# Substitutions in a nanobody designed against a TIGR04255 family protein

A site where helices meet strands presents a mixed chemical problem: nonpolar side chains lie among charged groups and backbone atoms, and a binder must compensate for whatever water it displaces. Here the site belongs to a TIGR04255 family protein from the Terrabacteria group, and the binder is a 116-residue nanobody. All structures and binding outcomes come from computation rather than experiment.

Target sequence: MGRTYTHPPIVEAVCEFRLSPETQWDLAIPGLLYETLRDRFPHRESRLLPELGIEQSQEGIRQEIRTSERILFFAEDRRMFIQVGPRLIAVNCLKPYPTWTQFKPIIAQTWQSLINTVVVKGIDRIGLRYINQINLA

Starting nanobody: QVQLVESGGGLVQPRGSLRLSCAASGFTFGALLQSWYRQAPGKEREMVSTIIEFIGKPNYSDSVKGRFTISRDNAKNTVYLHMNSLKPEDTAVYYCNANDLFGSPWGQGTQVTVSS

A model of the two together, with the target as the first chain:
Amino acid sequence: MGRTYTHPPIVEAVCEFRLSPETQWDLAIPGLLYETLRDRFPHRESRLLPELGIEQSQEGIRQEIRTSERILFFAEDRRMFIQVGPRLIAVNCLKPYPTWTQFKPIIAQTWQSLINTVVVKGIDRIGLRYINQINLA
Amino acid sequence: QVQLVESGGGLVQPRGSLRLSCAASGFTFGALLQSWYRQAPGKEREMVSTIIEFIGKPNYSDSVKGRFTISRDNAKNTVYLHMNSLKPEDTAVYYCNANDLFGSPWGQGTQVTVSS
Repeated sequence: MGRTYTHPPIVEAVCEFRLSPETQWDLAIPGLLYETLRDRFPHRESRLLPELGIEQSQEGIRQEIRTSERILFFAEDRRMFIQVGPRLIAVNCLKPYPTWTQFKPIIAQTWQSLINTVVVKGIDRIGLRYINQINLA
Repeated sequence: QVQLVESGGGLVQPRGSLRLSCAASGFTFGALLQSWYRQAPGKEREMVSTIIEFIGKPNYSDSVKGRFTISRDNAKNTVYLHMNSLKPEDTAVYYCNANDLFGSPWGQGTQVTVSS
């Protein structure tokens, strides 16, 4: 007995900017970002999203999954969205994926909105992430 | 392996100028973001300037706006920091950093000292 799922594996295009801890980040920032991005990303939602934590010490490497609150700004088609968390902003697109040429201008707009809103003290990471989930019935 | 090497630091008088270079040894491809940071004695490392390849417009910390210019020469795999109107508070070790899809290498730093 089991349930058959028809959903294909999920792979998404993500460009993430993770800011340094020295960057001042307060509760008003997601709203300020929204005001600059709402024409393209009008729909806001809050989510708790998992995040892999990796810690290295003299005892070795420790992995854990943590959750963090994110505010999501969705485009009308809900394929493309912005994630905003503490000292984090990311541009995401689900299938069908944009070409890199289509994706870059959105990343650029998002980056410009960020640097116009936040005094960035440093960038810990920029990354492209793919989330592969294979659902077997 | 890609390595970053900073150069061009030194001792300079106030209101003087320096040009720092950050050269990649080996191969640097498609770096999304390139940055200069600095760390003064007893202080935390802070970002000074950044440029994202496909955006093209640099960003600067408030403390250096109007005085420093970041630029990139893709043919030489080199990022520059042009520093003008230097002040004693600009004294620090300057580091370059590249951030791309595969890593975030750092250089080992070049000392800039602005005497009075």

Numbering is sequential along each chain and follows no antibody scheme. Every substitution is in the binder, whose three complementarity-determining regions are CDR1, CDR2 and CDR3. Each mutant is compared with its parent, the best design up to that point.

## F54Y

This substitution adds a hydroxyl to Phe54 in CDR2. The starting design cannot be placed reliably on the target, so its residues have no assignable contacts. Computationally, the mutant binds less favorably than the parent. Its placement is also uncertain, leaving the decline unexplained.

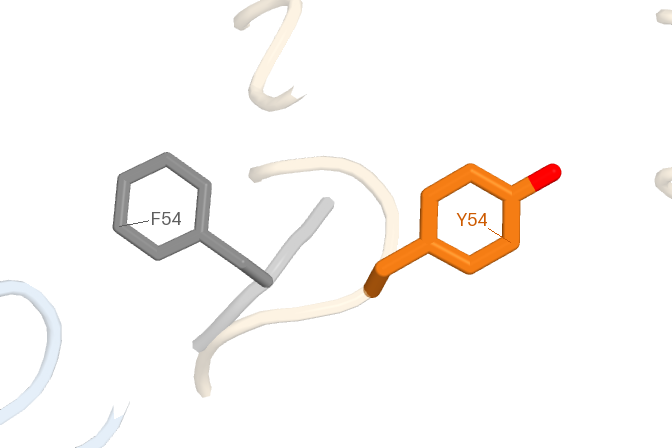
F54Y with the old binder laid onto the new pose, the old side chain gray and the new one orange; target residues, blue in close-ups, are too distant to appear here. Dashes in these pictures mark polar contacts in a single prediction; the discussion ignores those that don't recur across predictions.

## I55T

Ile55 in CDR2 becomes the smaller, more polar threonine. Against the target, this mutant is predicted to perform worse than the parent. No dependable binding mode emerges to suggest why.

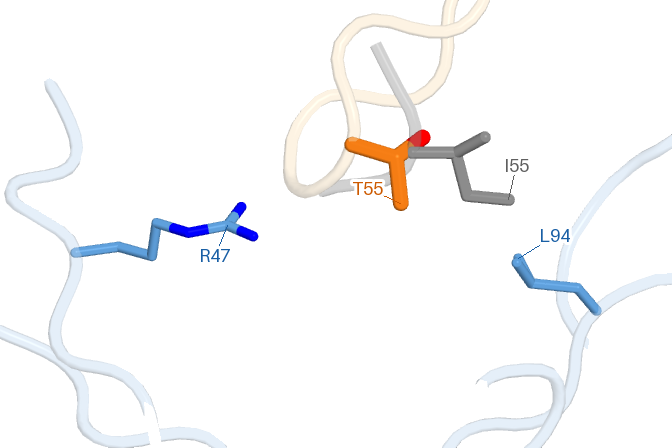
I55T with target Arg47 and Leu94, the old binder laid onto the new pose.

## L33V and I52K

Leu33 in CDR1 shortens to valine, and Ile52 in CDR2 becomes a positively charged lysine. Following these substitutions, the modelled complex is less stable. Its geometry remains unresolved, and the two effects cannot be separated.

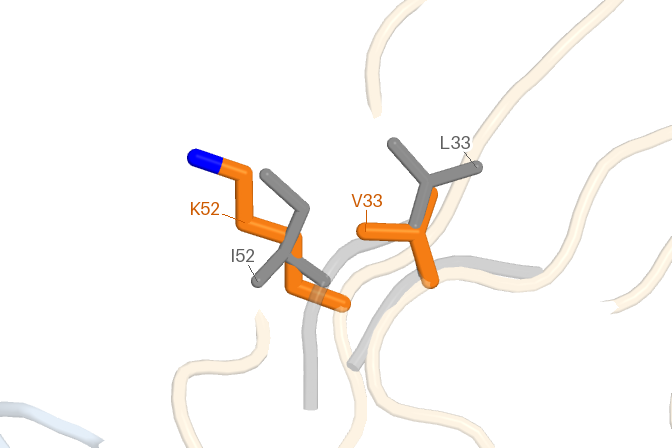
L33V and I52K, the old binder laid onto the new pose, with no target residue near enough to draw.

## T50H and F54Y

In CDR2, histidine replaces Thr50 and tyrosine replaces Phe54. With both applied, binding is expected to be reduced. The orientation is still uncertain, and histidine evidently does not rescue the tyrosine mutant.

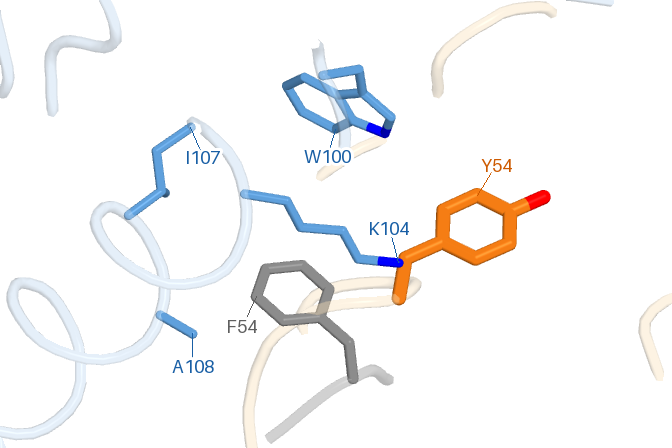
F54Y with target Trp100, Lys104, Ile107 and Ala108.

## F54I

The aromatic ring of Phe54 gives way to a branched aliphatic side chain. The computed binding compares unfavorably with the parent's. No contacts can be trusted, but the result suggests that nonpolar character alone does not replace phenylalanine.

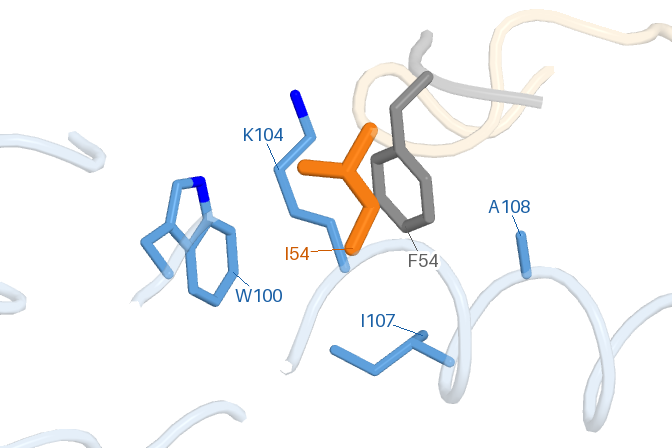
F54I with target Trp100, Lys104, Ile107 and Ala108.

## I52R and N59F

CDR2 gains a charged arginine in place of Ile52 and an aromatic ring in place of Asn59. The mutant performs worse than the parent in the prediction. Without a credible placement, no structural cause can be assigned.

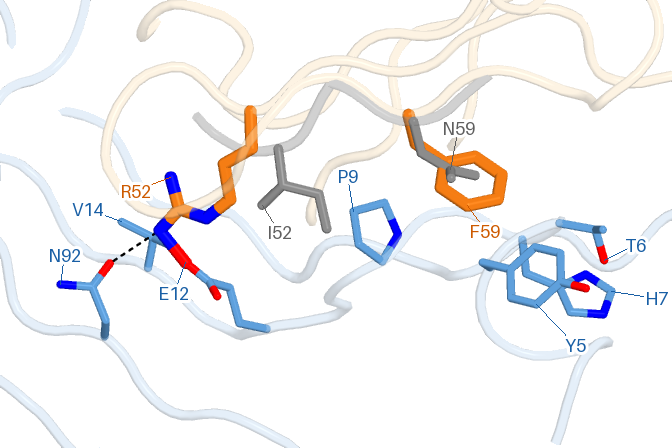
I52R and N59F, the old binder laid onto the new pose, with target residues including Tyr5, His7, Glu12 and Asn92.

## K57I

Lys57 in CDR2, still without assignable contacts, becomes an uncharged isoleucine. The modelled complex is far more stable, and this mutant becomes the parent.

The nanobody now adopts a defined position. Ile57 rests against Ala108 and Trp111 on a target helix, and its backbone forms a hydrogen bond to Trp111. Isoleucine probably suits this surface because it can cover a methyl group and an indole ring without the cost of stripping water from a charge.

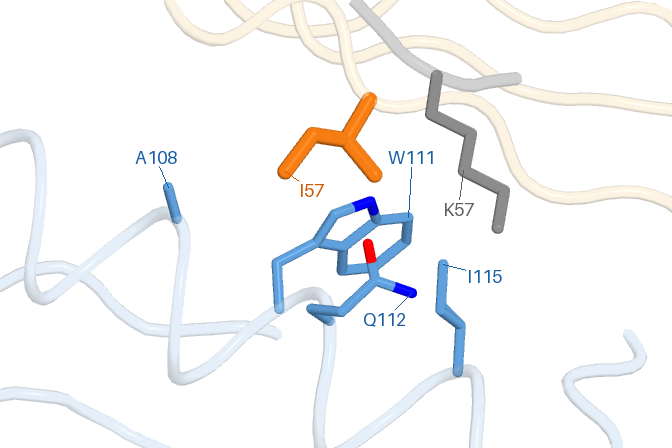
K57I with target Ala108, Trp111, Gln112 and Ile115.

## L32S

Leu32 in CDR1, which lies against the target strand residues Ile126 and Leu128, becomes serine. With this substitution, predicted binding is reduced.

Ser32 keeps no persistent contact. Elsewhere, binder Ile55 shifts from target Lys104 to Ile107, the backbone of binder Phe54 hydrogen bonds to Lys104, and binder Asn99 bonds to the backbone of target Asp124. These gains apparently fail to repay the lost nonpolar cover on the strand.

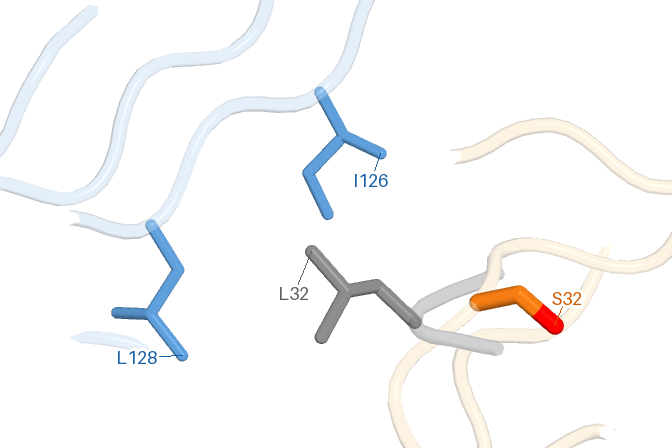
L32S with target Ile126 and Leu128.

## F54M and I57T

Methionine replaces Phe54, which touches target Trp100, Lys104 and Ile107, while threonine replaces Ile57 against target Ala108 and Trp111. Computationally, the mutant binds far less favorably than the parent. The defined binding mode is lost, plausibly because two nonpolar anchors are altered at once, although their shares are unknown.

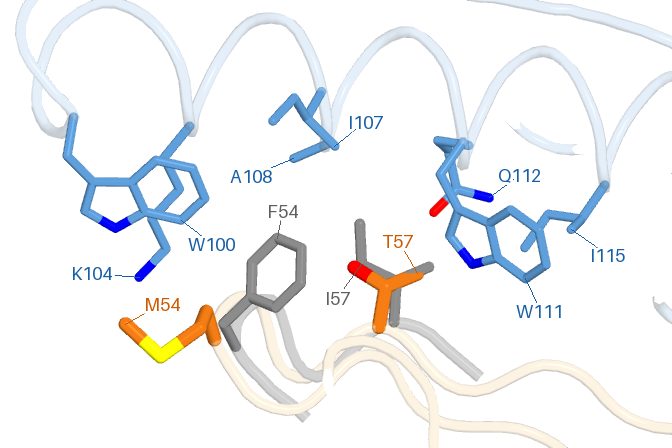
F54M and I57T with target residues including Trp100, Ile107, Ala108 and Trp111.

## L33I

Leu33, in contact with target Ile123 and Ile126, becomes its isomer isoleucine. This mutant is predicted to perform worse than the parent. Ile33 touches the same residues, so the contacts do not explain the difference, though branching nearer the backbone may fit less well.

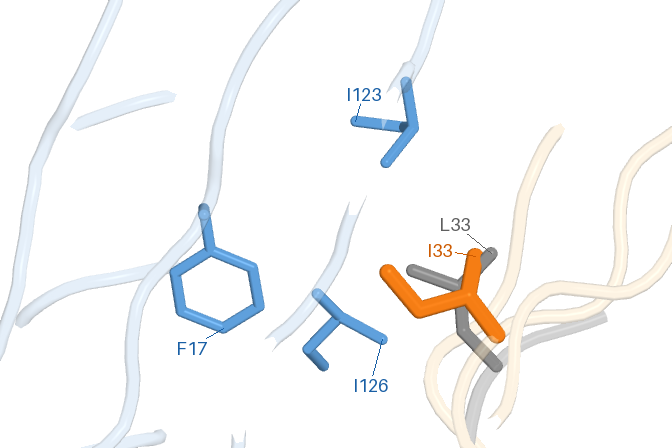
L33I with target Phe17, Ile123 and Ile126.

## E53I and F102S

Glu53 in CDR2 becomes isoleucine, and Phe102 in CDR3 becomes serine. Neither original residue touches the target consistently. Following the pair, the computed complex is far more stable, and both substitutions are carried forward.

The new residues also lack lasting contacts, so direct packing does not account for the gain. Removing a charge beside binder Phe54, or a bulky ring from CDR3, might favor the bound loop shapes, but neither change is tested alone.

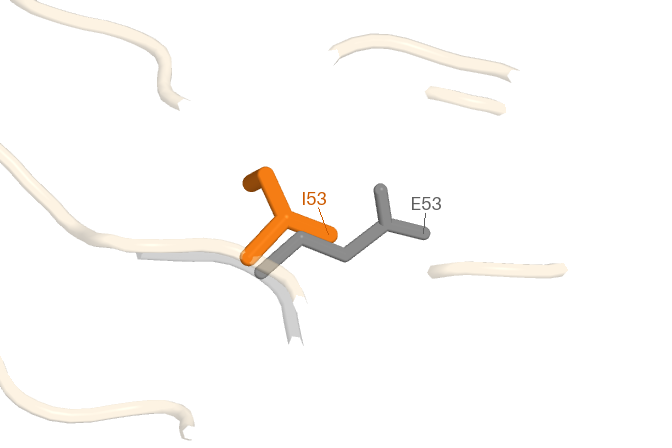
E53I, with no target residue close enough to be drawn.

## G30P and N99I

Proline replaces Gly30, a CDR1 residue without a regular target partner. Isoleucine replaces Asn99 in CDR3, which touches target Ile126 and hydrogen bonds to its backbone. Binding is expected to be roughly maintained, and the parent is kept.

Pro30 remains unengaged, while Ile99 meets target Ile123 and Ile126. Added nonpolar contact may offset the lost hydrogen bond, although the proline could also affect the balance.

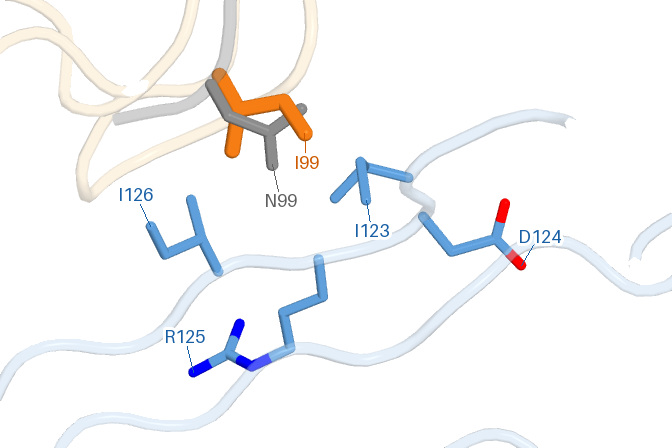
N99I with target Ile123, Asp124, Arg125 and Ile126.

## L32Y, L33S and N99I

Tyrosine replaces Leu32, which covers target Ile126 and Leu128, and serine replaces Leu33, which covers target Ile123 and Ile126. Asn99, bonded to the Ile126 backbone, again becomes isoleucine. The computed binding is more favorable than the parent's, and this mutant becomes the new parent.

Tyr32 retains both partners, Ser33 only grazes Ile126, and Ile99 covers the pair formerly touched by Leu33. Binder Phe54 gains target Cys15 and binder Ile55 gains target Ile107, while binder Ile52 loses Ile126. A smaller residue at 33 may make room for Ile99, but the improvement belongs to the combination.

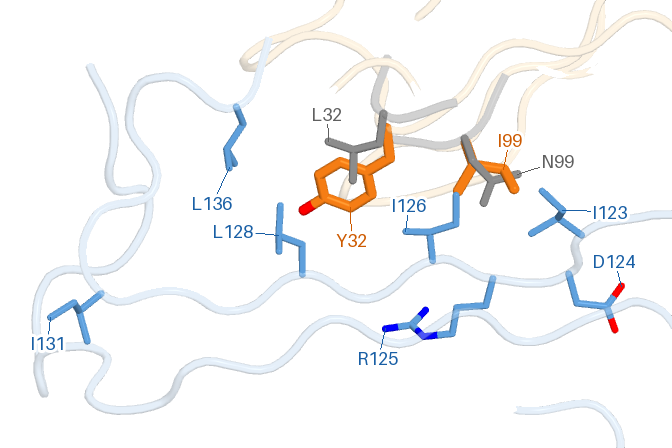
N99I and L32Y with target residues including Ile123, Ile126 and Leu128.

## S33M, I52E and F54Y

Ser33, in marginal contact with target Ile126, becomes methionine. Ile52, against target Phe17 and Trp111, becomes glutamate. Phe54, surrounded by target Cys15, Trp100, Ile107, Ile126 and Leu128, becomes tyrosine. The mutant is predicted to perform far worse than the parent.

It can no longer be placed with confidence. Burying a carboxylate and a hydroxyl among nonpolar groups is probably costly, and methionine may add crowding, but no single cause is isolated.

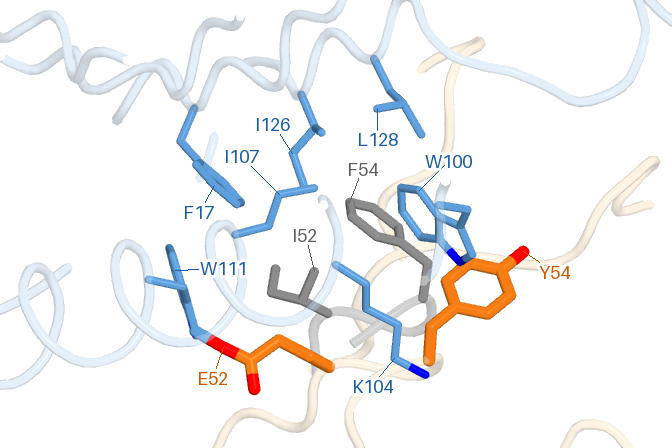
F54Y and I52E with target residues including Phe17, Trp100, Ile107 and Trp111.

## Y32F and L101Y

Tyr32, on target Ile126 and Leu128, loses its hydroxyl, while Leu101, a CDR3 residue with no sustained contact, becomes tyrosine. The modelled complex is about equally stable, and the parent stays. Phe32 keeps the same partners and Tyr101 finds none, suggesting that the ring at 32 matters more than its hydroxyl.

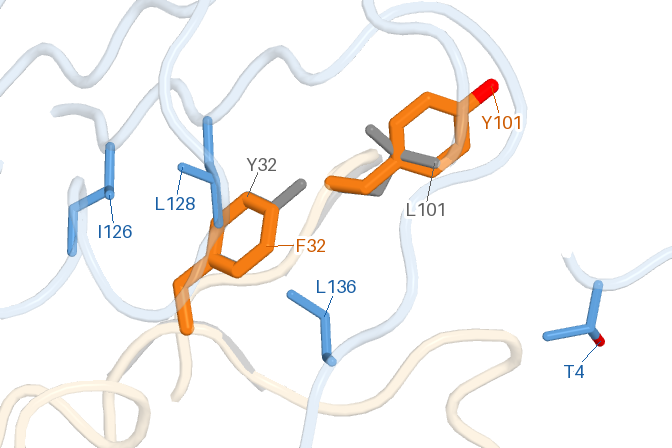
Y32F and L101Y with target Thr4, Ile126, Leu128 and Leu136.

## I52V and N59E

Valine shortens Ile52 where it meets target Phe17 and Trp111, and glutamate replaces Asn59 beside target Ile115. With both applied, predicted binding is greatly reduced. The mutant has no reliable orientation. Looser packing against the aromatic rings, a charge next to Ile115, or both could be responsible.

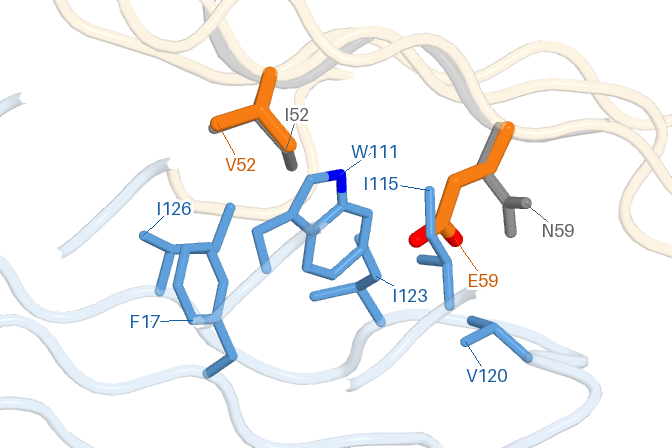
I52V and N59E, the mutant laid onto the earlier design's pose, with target residues including Phe17, Trp111 and Ile115.

## I99L

Ile99, resting on target Ile123 and Ile126, becomes leucine. Computationally, the mutant binds less favorably than the parent. Leu99 keeps both partners and also reaches target Asp124, so no lost partner explains the decline. Isoleucine's shape may simply fit this surface better.

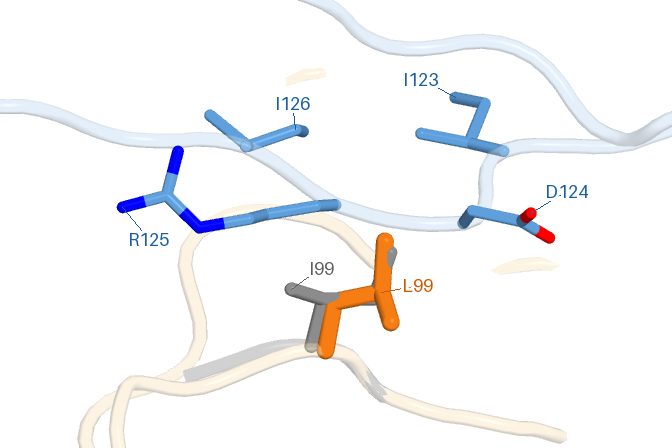
I99L with target Ile123, Asp124, Arg125 and Ile126.

## F29Y

Phe29 in CDR1, which makes no lasting target contact, gains a hydroxyl. The mutant is predicted to perform on par with the parent, which is retained. Tyr29 is likewise unengaged, consistent with a conservative change outside the interface.

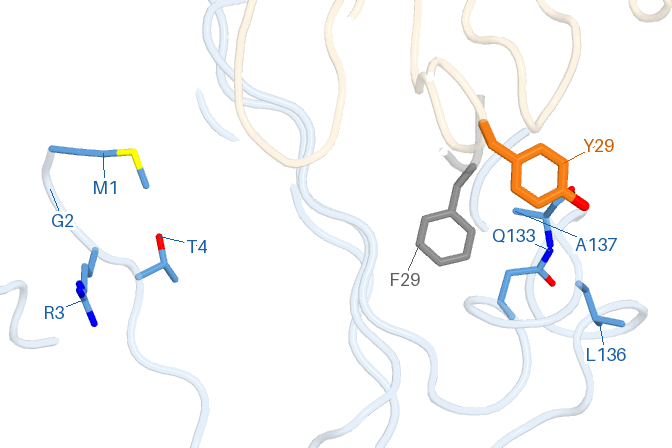
F29Y with target residues including Arg3, Thr4, Gln133 and Leu136.

## The final design and what the target favors

The best design is the mutant that introduces L32Y, L33S and N99I, having inherited K57I, E53I and F102S. It has a confidently modelled interface and is predicted to bind far better than the starting nanobody.

Final sequence: QVQLVESGGGLVQPRGSLRLSCAASGFTFGAYSQSWYRQAPGKEREMVSTIIIFIGIPNYSDSVKGRFTISRDNAKNTVYLHMNSLKPEDTAVYYCNAIDLSGSPWGQGTQVTVSS

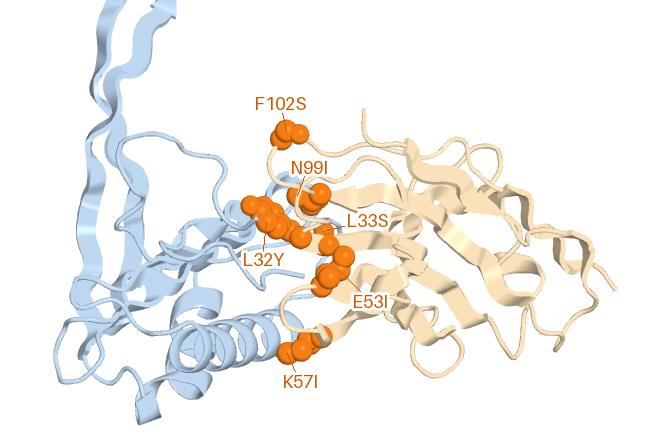
The whole final complex, with the target pale blue, the binder pale orange and the side chains that differ from the start as orange spheres.

The predictions favor a largely nonpolar binder surface spanning the target's helices and strands, much of it supplied by CDR2. Isoleucine at 57, on target Ala108 and Trp111, is the only large gain traceable to one substitution. Beside it, the preferred residues are isoleucine at 52 against target Phe17 and Trp111, phenylalanine at 54 between helix and strands, and isoleucine at 55 along the helix. The neutral binder residue Asn59 meets target Ile115.

On the strand side, the predictions favor a bulky residue at 32, with either tyrosine or phenylalanine covering target Ile126 and Leu128. They prefer isoleucine to leucine at 99, where it accompanies a small serine at 33. Framework Met47 touches target Lys121 and Gly122, but its preferences are untested. The joint gain at 53 and 102 suggests that positions without direct contacts also deserve attention.

The predictions disfavor lysine at 57, serine at 32, threonine at 55 and every replacement tried at 54. Charges at 52 and 59 also appear best avoided, although that evidence comes only from combined substitutions.